The target is an ATP-binding protein from Streptomycetaceae, possibly a single domain of it: MSDPRCRCTCPGATVWVTGRPLADRLAAAYALAERLFAQARRVAVLDRYDDLCADAARLGVVAEVLARNGVVVIVPCAAEGLDAVRSRHEASGTRYVEVSVTGRKSPEESASAALGRLVTHD

The starting binder is a nanobody: QVQLVESGGGLVQAGGSLRLSCAASGRTSIVGSMGWFRQAPGKEREIVGAISVGGVNTYYADSVRGRVTISRDYAQNTVYLQMNSLKPEDTAVYYCAADRRRPLTVSVDPSDYDYWGQGTQVTVSS

Predicted complex (target, then binder):
């Protein structure tokens, strides 16, 4: 009965899923979302923002706002301009994790790696 | 607005294999959780299997246990149903269906699915 799953009081986080190809980023993002949802976490996946992916700083603003409001926000987006995203999360004390799908065996492995980082950094 | 198109059906001998495809069109995003259903003449539409958008949750009906696999190709926005060791009782029209309201779970109930393809015929000869 020791279930350490976090519920409505858990702090949010931003998980930036990078690497290639796009299909693997999306698969990892949704696999992670499903696992977090099964743990009763509030989750959002910010996909289909191809125009906004070119402006990571703007996506980082959206993600940080959601994350500081208790949502685990998953952003499957190419890794340009992440210094601004990291700085924003650091300045507000909002948890931020990056996971790359490049070179991983499967999207499920990427999701497990991200989940492990969220648990250990809490 | 999602349009689903099945393909890959046909005539196959018992013991054979087929891979059905369900391509989503009219959108650039991932279609929600997906179900494969089948309907033989004079019978009710029944679940074959289902997969959540991330693939973590899957379901397979007992009648196809160990013989089918559902997979997704996120880049092509396509879901596949691989069927092996086919039997004459697998003869049916196969439909893919999408539930965009609950992408992180699966359902065996056809009424939970909002979008349906027009179906592809699978015929298994003995």
């Amino acid at each position: 009965m020791s279930d350490p799953r976090c519920r409505c009081t858990c702090p949010g986080a931003t998980v930036w899923v990078t690497g290639r190809p796009l299909a693997d980023r999306l698969a990892a993002a949704y696999a992670l979302a499903e696992r977090l949802f099964a743990q009763a976490r509030r989750v959002a996946v910010l996909d289909r923002y191809d125009d906004l992916c070119a402006d990571a700083a703007r996506l980082g603003v959206v993600a940080e706002v959601l994350a500081r409001n208790g949502v685990v926000v998953i952003v499957p987006c190419a890794a340009e301009g992440l210094d601004a995203v990291r700085s924003r999360h650091e300045a507000s004390g909002t948890r931020y994790v990056e996971v790359s799908v490049t070179g991983r065996k499967s999207p499920e492995e990427s999701a497990s790696a991200a989940l492990g980082r969220l648990v250990t950094h809490d | 607005q999602v349009q689903l198109v099945e393909s890959g059906g046909g005539l196959v001998q018992a013991g054979g294999s087929l891979r059905l495809s369900c391509a989503a069109s009219g959108r650039t995003s991932i279609v929600g959780s997906m179900g494969w259903f089948r309907q033989a003449p004079g019978k009710e539409r029944e679940i074959v299997g289902a997969i959540s958008v991330g693939g973590v949750n899957t379901y397979y009906a007992d009648s196809v246990r160990g013989r089918v696999t559902i997979s997704r190709d996120y880049a092509q926005n396509t879901v596949y149903l691989q069927m092996n060791s086919l039997k004459p009782e697998d003869t049916a029209v196969y439909y893919c269906a999408a539930d965009r309201r609950r992408p992180l779970t699966v359902s065996v109930d056809p009424s939970d699915y909002d979008y349906w393809g027009q179906g592809t015929q699978v015929t298994v000869s003995s």

The site centres on a target helix carrying L26, A27, Y30, A31, E34 and F37, with loop residues D47, Y49 and D51 nearby. The nanobody's CDR2 loop hydrogen-bonds to target E34, while CDR3 and the framework add packing contacts.

Numbering is sequential along each chain, not by an antibody scheme. All edits are to the binder, and each design is built on and compared with the baseline, the best design so far. The structures and binding effects are computed estimates that only experiments could confirm.

## Design 1: G54P

G54 in CDR2 hydrogen-bonds to target E34 through its backbone. What happens with proline here?

Prediction: Predicted binding is greatly reduced, and no reliable pose emerges. Proline lacks a backbone NH and restricts the loop's shape, either of which could break that bond.

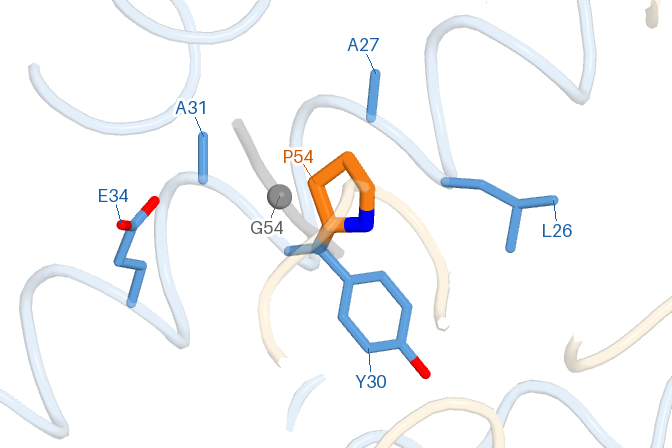
G54P near target L26, A27, Y30, A31 and E34, with the old side chain gray, the new one orange and target residues blue. Each close-up shows one of several predicted models, with close polar atoms joined by dashes; the description keeps to bonds found in a majority of the models.

## Design 2: G54E

Glutamate retains the backbone NH. Can it take over G54's bond to target E34?

Prediction: This is a far poorer predicted binder, with no dependable placement on the target. The two acids may repel, or the loop may need glycine's flexibility.

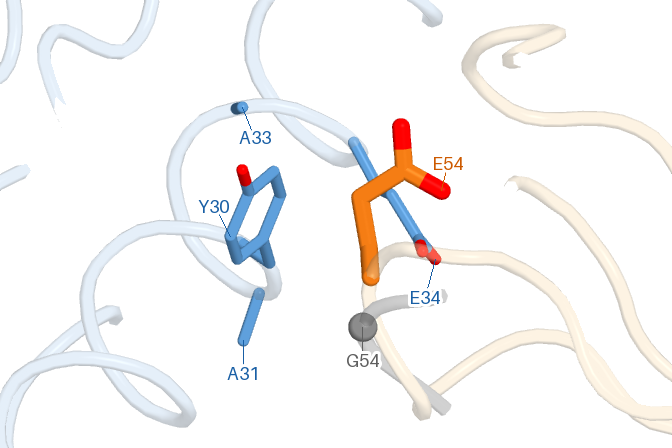
G54E laid onto the baseline pose, near target Y30, A31, A33 and E34.

## Design 3: S52T/G55P/L104I

In CDR2, S52 hydrogen-bonds to target E34 and G55 grazes it. L104 in CDR3 rests against target E34 and F37. What do a proline and two beta-branched side chains do?

Prediction: The design is predicted to bind much worse, and its pose is uncertain. A distorted CDR2 is plausible, but no single edit can be blamed.

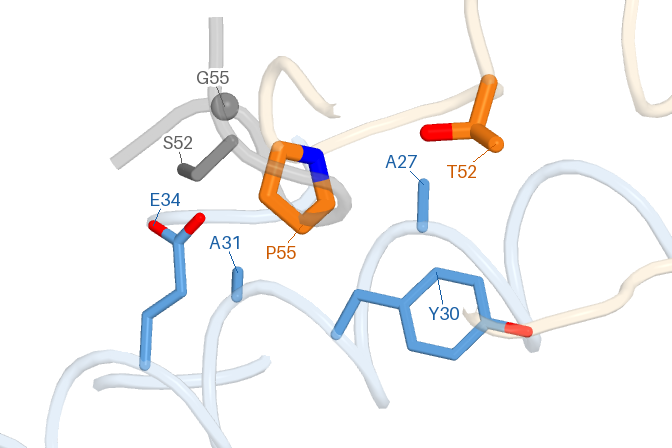
G55P and S52T near target A27, Y30, A31 and E34.

## Design 4: I30K/G54Y/L104N

I30 in CDR1 brushes target L26 and Y30, G54 bonds to target E34, and L104 contacts target E34 and F37. How do a charge, a ring and an amide fare?

Prediction: Predicted binding is sharply reduced, leaving no trustworthy pose. Crowding in CDR2 and the loss of hydrophobic leucine could both contribute.

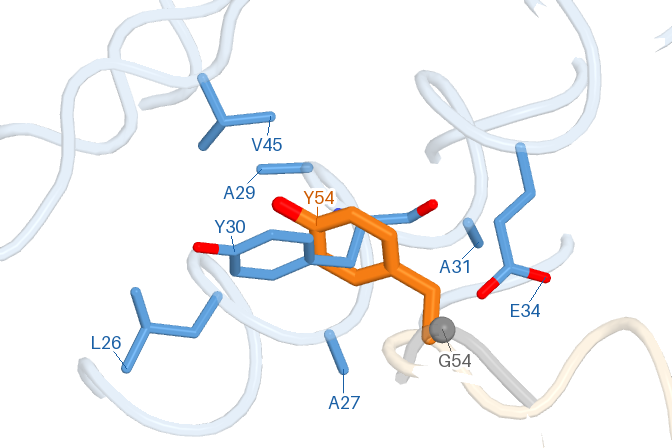
G54Y laid onto the baseline pose, among target residues including Y30, A31 and E34.

## Design 5: V53I

V53 in CDR2 lies against target Y30. What does one more carbon do?

Prediction: This is a better predicted binder and becomes the baseline. I53 keeps the Y30 contact and adds a backbone hydrogen bond to target E34. Binder V56 now reaches target R35, and L104 reaches target A33, suggesting a snugger fit along the helix.

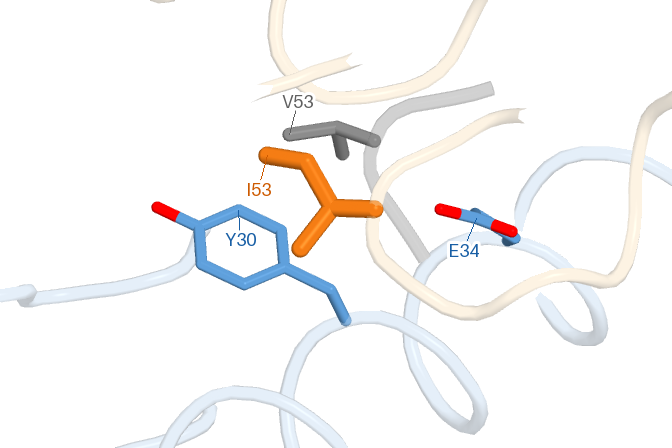
V53I beside target Y30 and E34.

## Design 6: V56W

V56 in CDR2 contacts target A31, E34 and R35, and its backbone bonds to E34. How does tryptophan compare?

Prediction: It is predicted to bind far worse. W56 retains the E34 and R35 interactions but loses A31. Compact valine probably fits over that small alanine in a way the broad ring cannot.

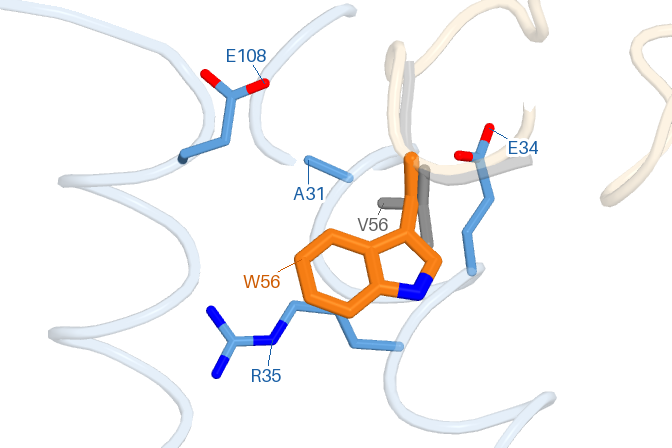
V56W with target A31, E34, R35 and E108.

## Design 7: I30F/I53K/P103M

Binder I30 touches target L26. I53 and CDR3's P103 both meet target Y30, and I53 also bonds to target E34. What if all three change?

Prediction: The result is a much poorer predicted binder. F30 has no lasting contact, M103 only skims target E34, and V56 loses target R35. K53 keeps target Y30 but drops the E34 bond. Looser packing along the helix is a likely cause.

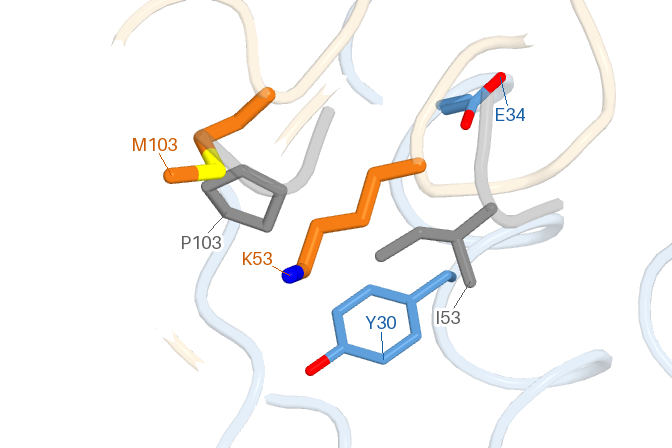
I53K and P103M near target Y30 and E34.

## Design 8: R102K

R102 in CDR3 has no consistent contact with the target. Does swapping one positive residue for another matter?

Prediction: Predicted binding is improved, and R102K joins V53I in the baseline. K102 lies against target Y30 and forms a salt bridge with target D47, while binder I30 gains target Y49. Lysine's smaller charged tip may fit more easily beside the acidic loop.

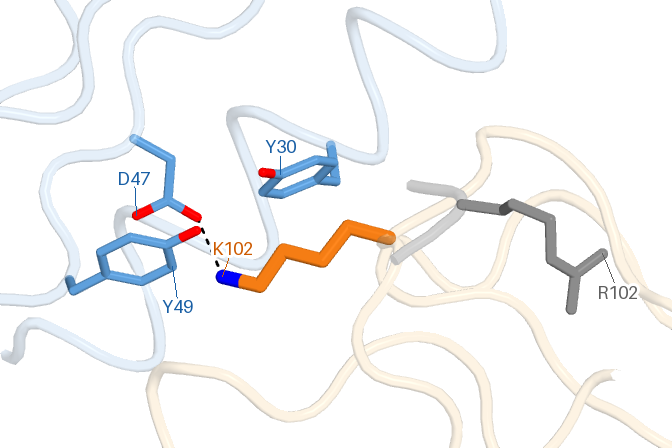
R102K with target Y30, D47 and Y49.

## Design 9: S29R/V56I/L104V

S29 in CDR1 hydrogen-bonds to the backbone of target Y49. V56 covers target A31, E34 and R35, while L104 spans target Y30, A33, E34 and F37. What follows from enlarging the first two and trimming the third?

Prediction: The design is predicted to bind much worse. R29 finds no stable partner, V104 loses target Y30 and A33, and the pose moves. Binder G55 and N57 gain hydrogen bonds to target E34, but positions 53 and 56 lose theirs. The gains apparently fail to offset the losses.

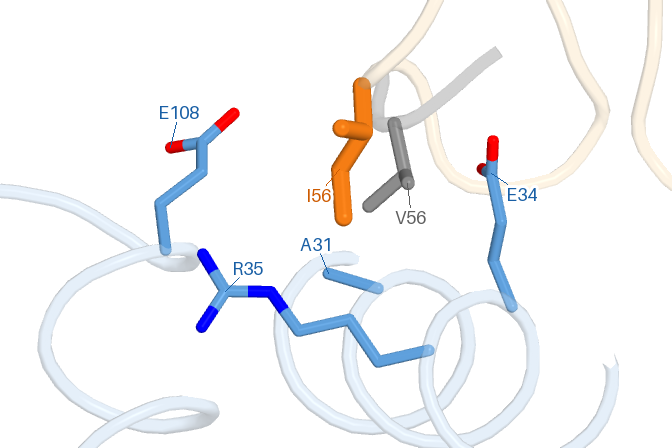
V56I near target A31, E34, R35 and E108.

## Design 10: S29Y/I30N/G54P

Binder S29 and I30 both engage target Y49, and G54 bonds to target E34. How does proline behave alongside two CDR1 edits?

Prediction: Predicted binding is greatly reduced, with no convincing pose. G54P did the same alone, so this says little about the CDR1 edits.

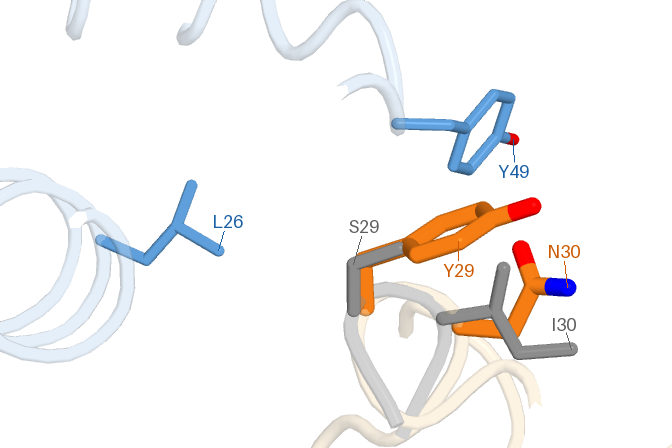
S29Y and I30N laid onto the baseline pose, near target L26 and Y49.

## Design 11: S29R

S29 bonds to the backbone of target Y49. What does arginine do here by itself?

Prediction: It makes a far poorer predicted binder. R29 contacts target Y30 and forms a salt bridge with target D47, but binder K102 loses both interactions and I30 loses target Y49. The two positive side chains seem to compete for one spot.

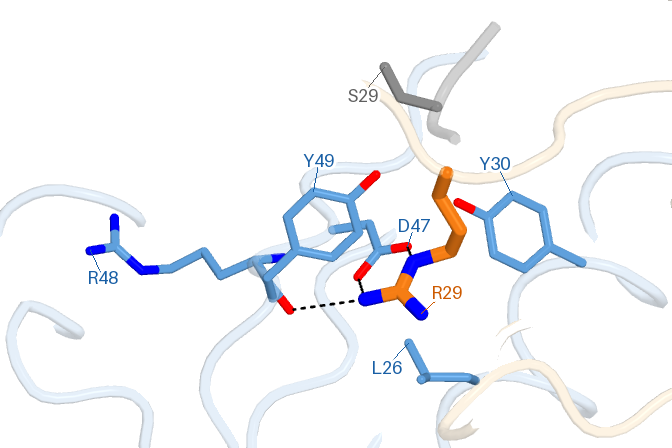
S29R near target L26, Y30, D47, R48 and Y49, with the old binder laid onto the new pose.

## Design 12: S29R/I53L/P103R

S29 bonds to target Y49, I53 engages target Y30 and E34, and P103 now has no regular partner. What do two arginines and a leucine do together?

Prediction: The combination is predicted to bind better and becomes the baseline. This time R29 forms a salt bridge with target D51. L53 meets target A27 and Y30, while R103 only grazes Y30. Binder I30 trades target Y49 for A23 and L26, R101 gains target L26, and K102 lets go of target Y30 and D47.

Arginine 29 appears to depend on its surroundings, though the gain cannot be assigned to any one edit.

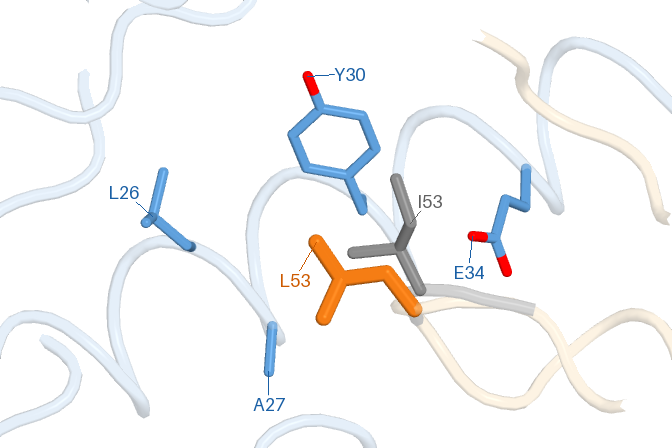
I53L with target L26, A27, Y30 and E34.

## Design 13: L53M

L53 sits against target A27 and Y30. Can unbranched methionine do the same job?

Prediction: Predicted binding is reduced. M53 keeps target Y30 but exchanges A27 for L26. Binder K102 regains target Y30, while R101 loses target L26, Y30 and a salt bridge with D47. That disturbance in CDR3 may explain the cost.

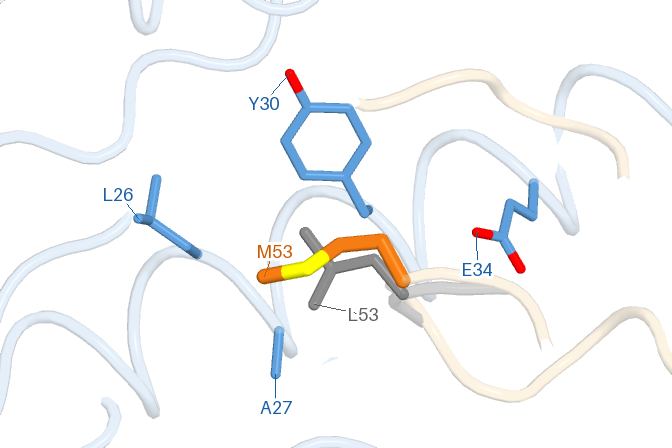
L53M with target L26, A27, Y30 and E34.

## Design 14: L53F

What if an aromatic ring replaces L53 against target A27 and Y30?

Prediction: Predicted binding is about unchanged, so leucine stays. F53 contacts target L26 and Y30, and K102 regains Y30. Binder I30 loses target A23, and R101 loses target L26 and Y30. R101's salt bridge survives, which may be why phenylalanine is tolerated better than methionine.

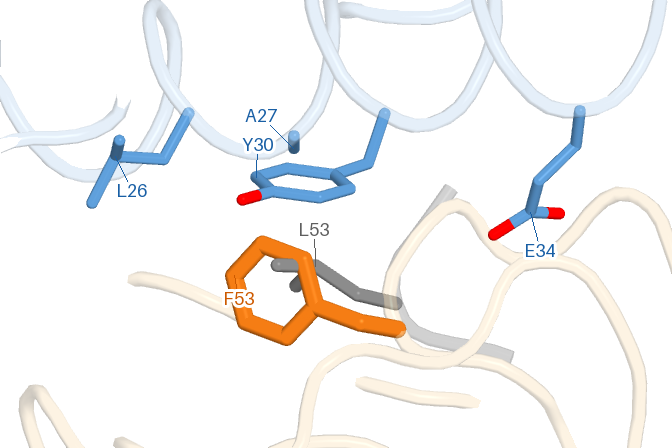
L53F with target L26, A27, Y30 and E34.

## Design 15: G54L

G54 holds target E34 through its backbone. What does adding a hydrophobic side chain do?

Prediction: The design is predicted to bind far worse. L54 keeps the bond and touches target A31, E34, R35 and E108, but the pose shifts. Binder V56 loses target A31 and R35, and I30 loses target A23. Leucine seems to gain its contacts by displacing its neighbour.

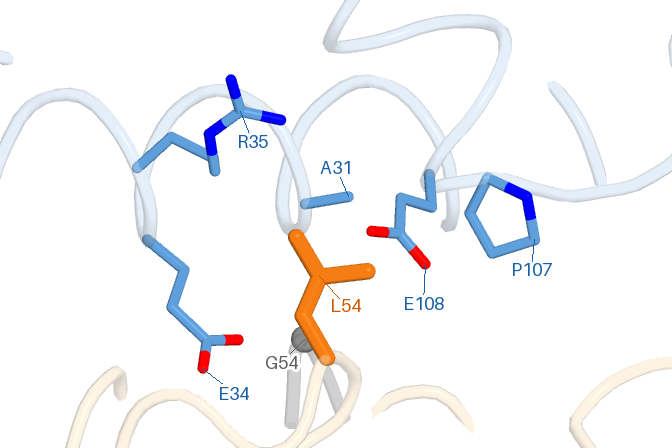
G54L near target A31, E34, R35, P107 and E108, with the old binder laid onto the new pose.

## What this target wants

Design 12 is the best overall and a far better predicted binder than the start, with a confidently modelled interface. It carries S29R/V53L/R102K/P103R: QVQLVESGGGLVQAGGSLRLSCAASGRTRIVGSMGWFRQAPGKEREIVGAISLGGVNTYYADSVRGRVTISRDYAQNTVYLQMNSLKPEDTAVYYCAADRRKRLTVSVDPSDYDYWGQGTQVTVSS

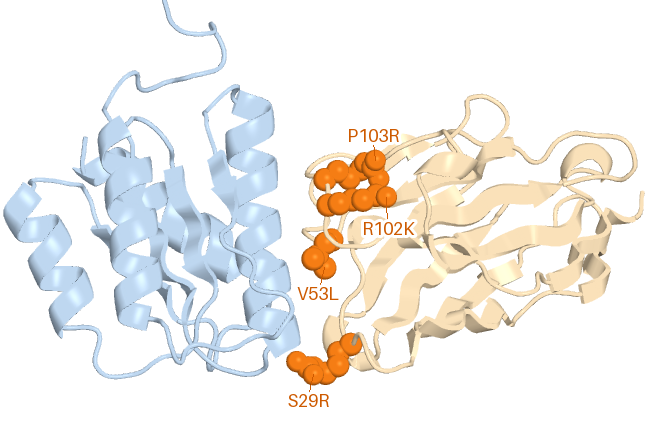
The final complex, with the target pale blue, the binder pale orange and side chains that differ from the start as orange spheres.

The predictions favor a CDR2 that holds target E34 through S52 and the backbones of G54, G55 and V56. Around that anchor they favor hydrophobic side chains: leucine or phenylalanine at 53 against target Y30, compact valine at 56 over target A31, and I30 on target A23 and L26. L104 covers the target helix from Y30 to F37, though it was never edited alone. At the target's acidic loop, they favor positive residues with separate partners, binder R29 with target D51 and binder R101 with target D47.

They disfavor replacing G54, putting tryptophan at 56 or methionine at 53, and crowding positive side chains onto target D47. Each new contact has to be weighed against those it displaces.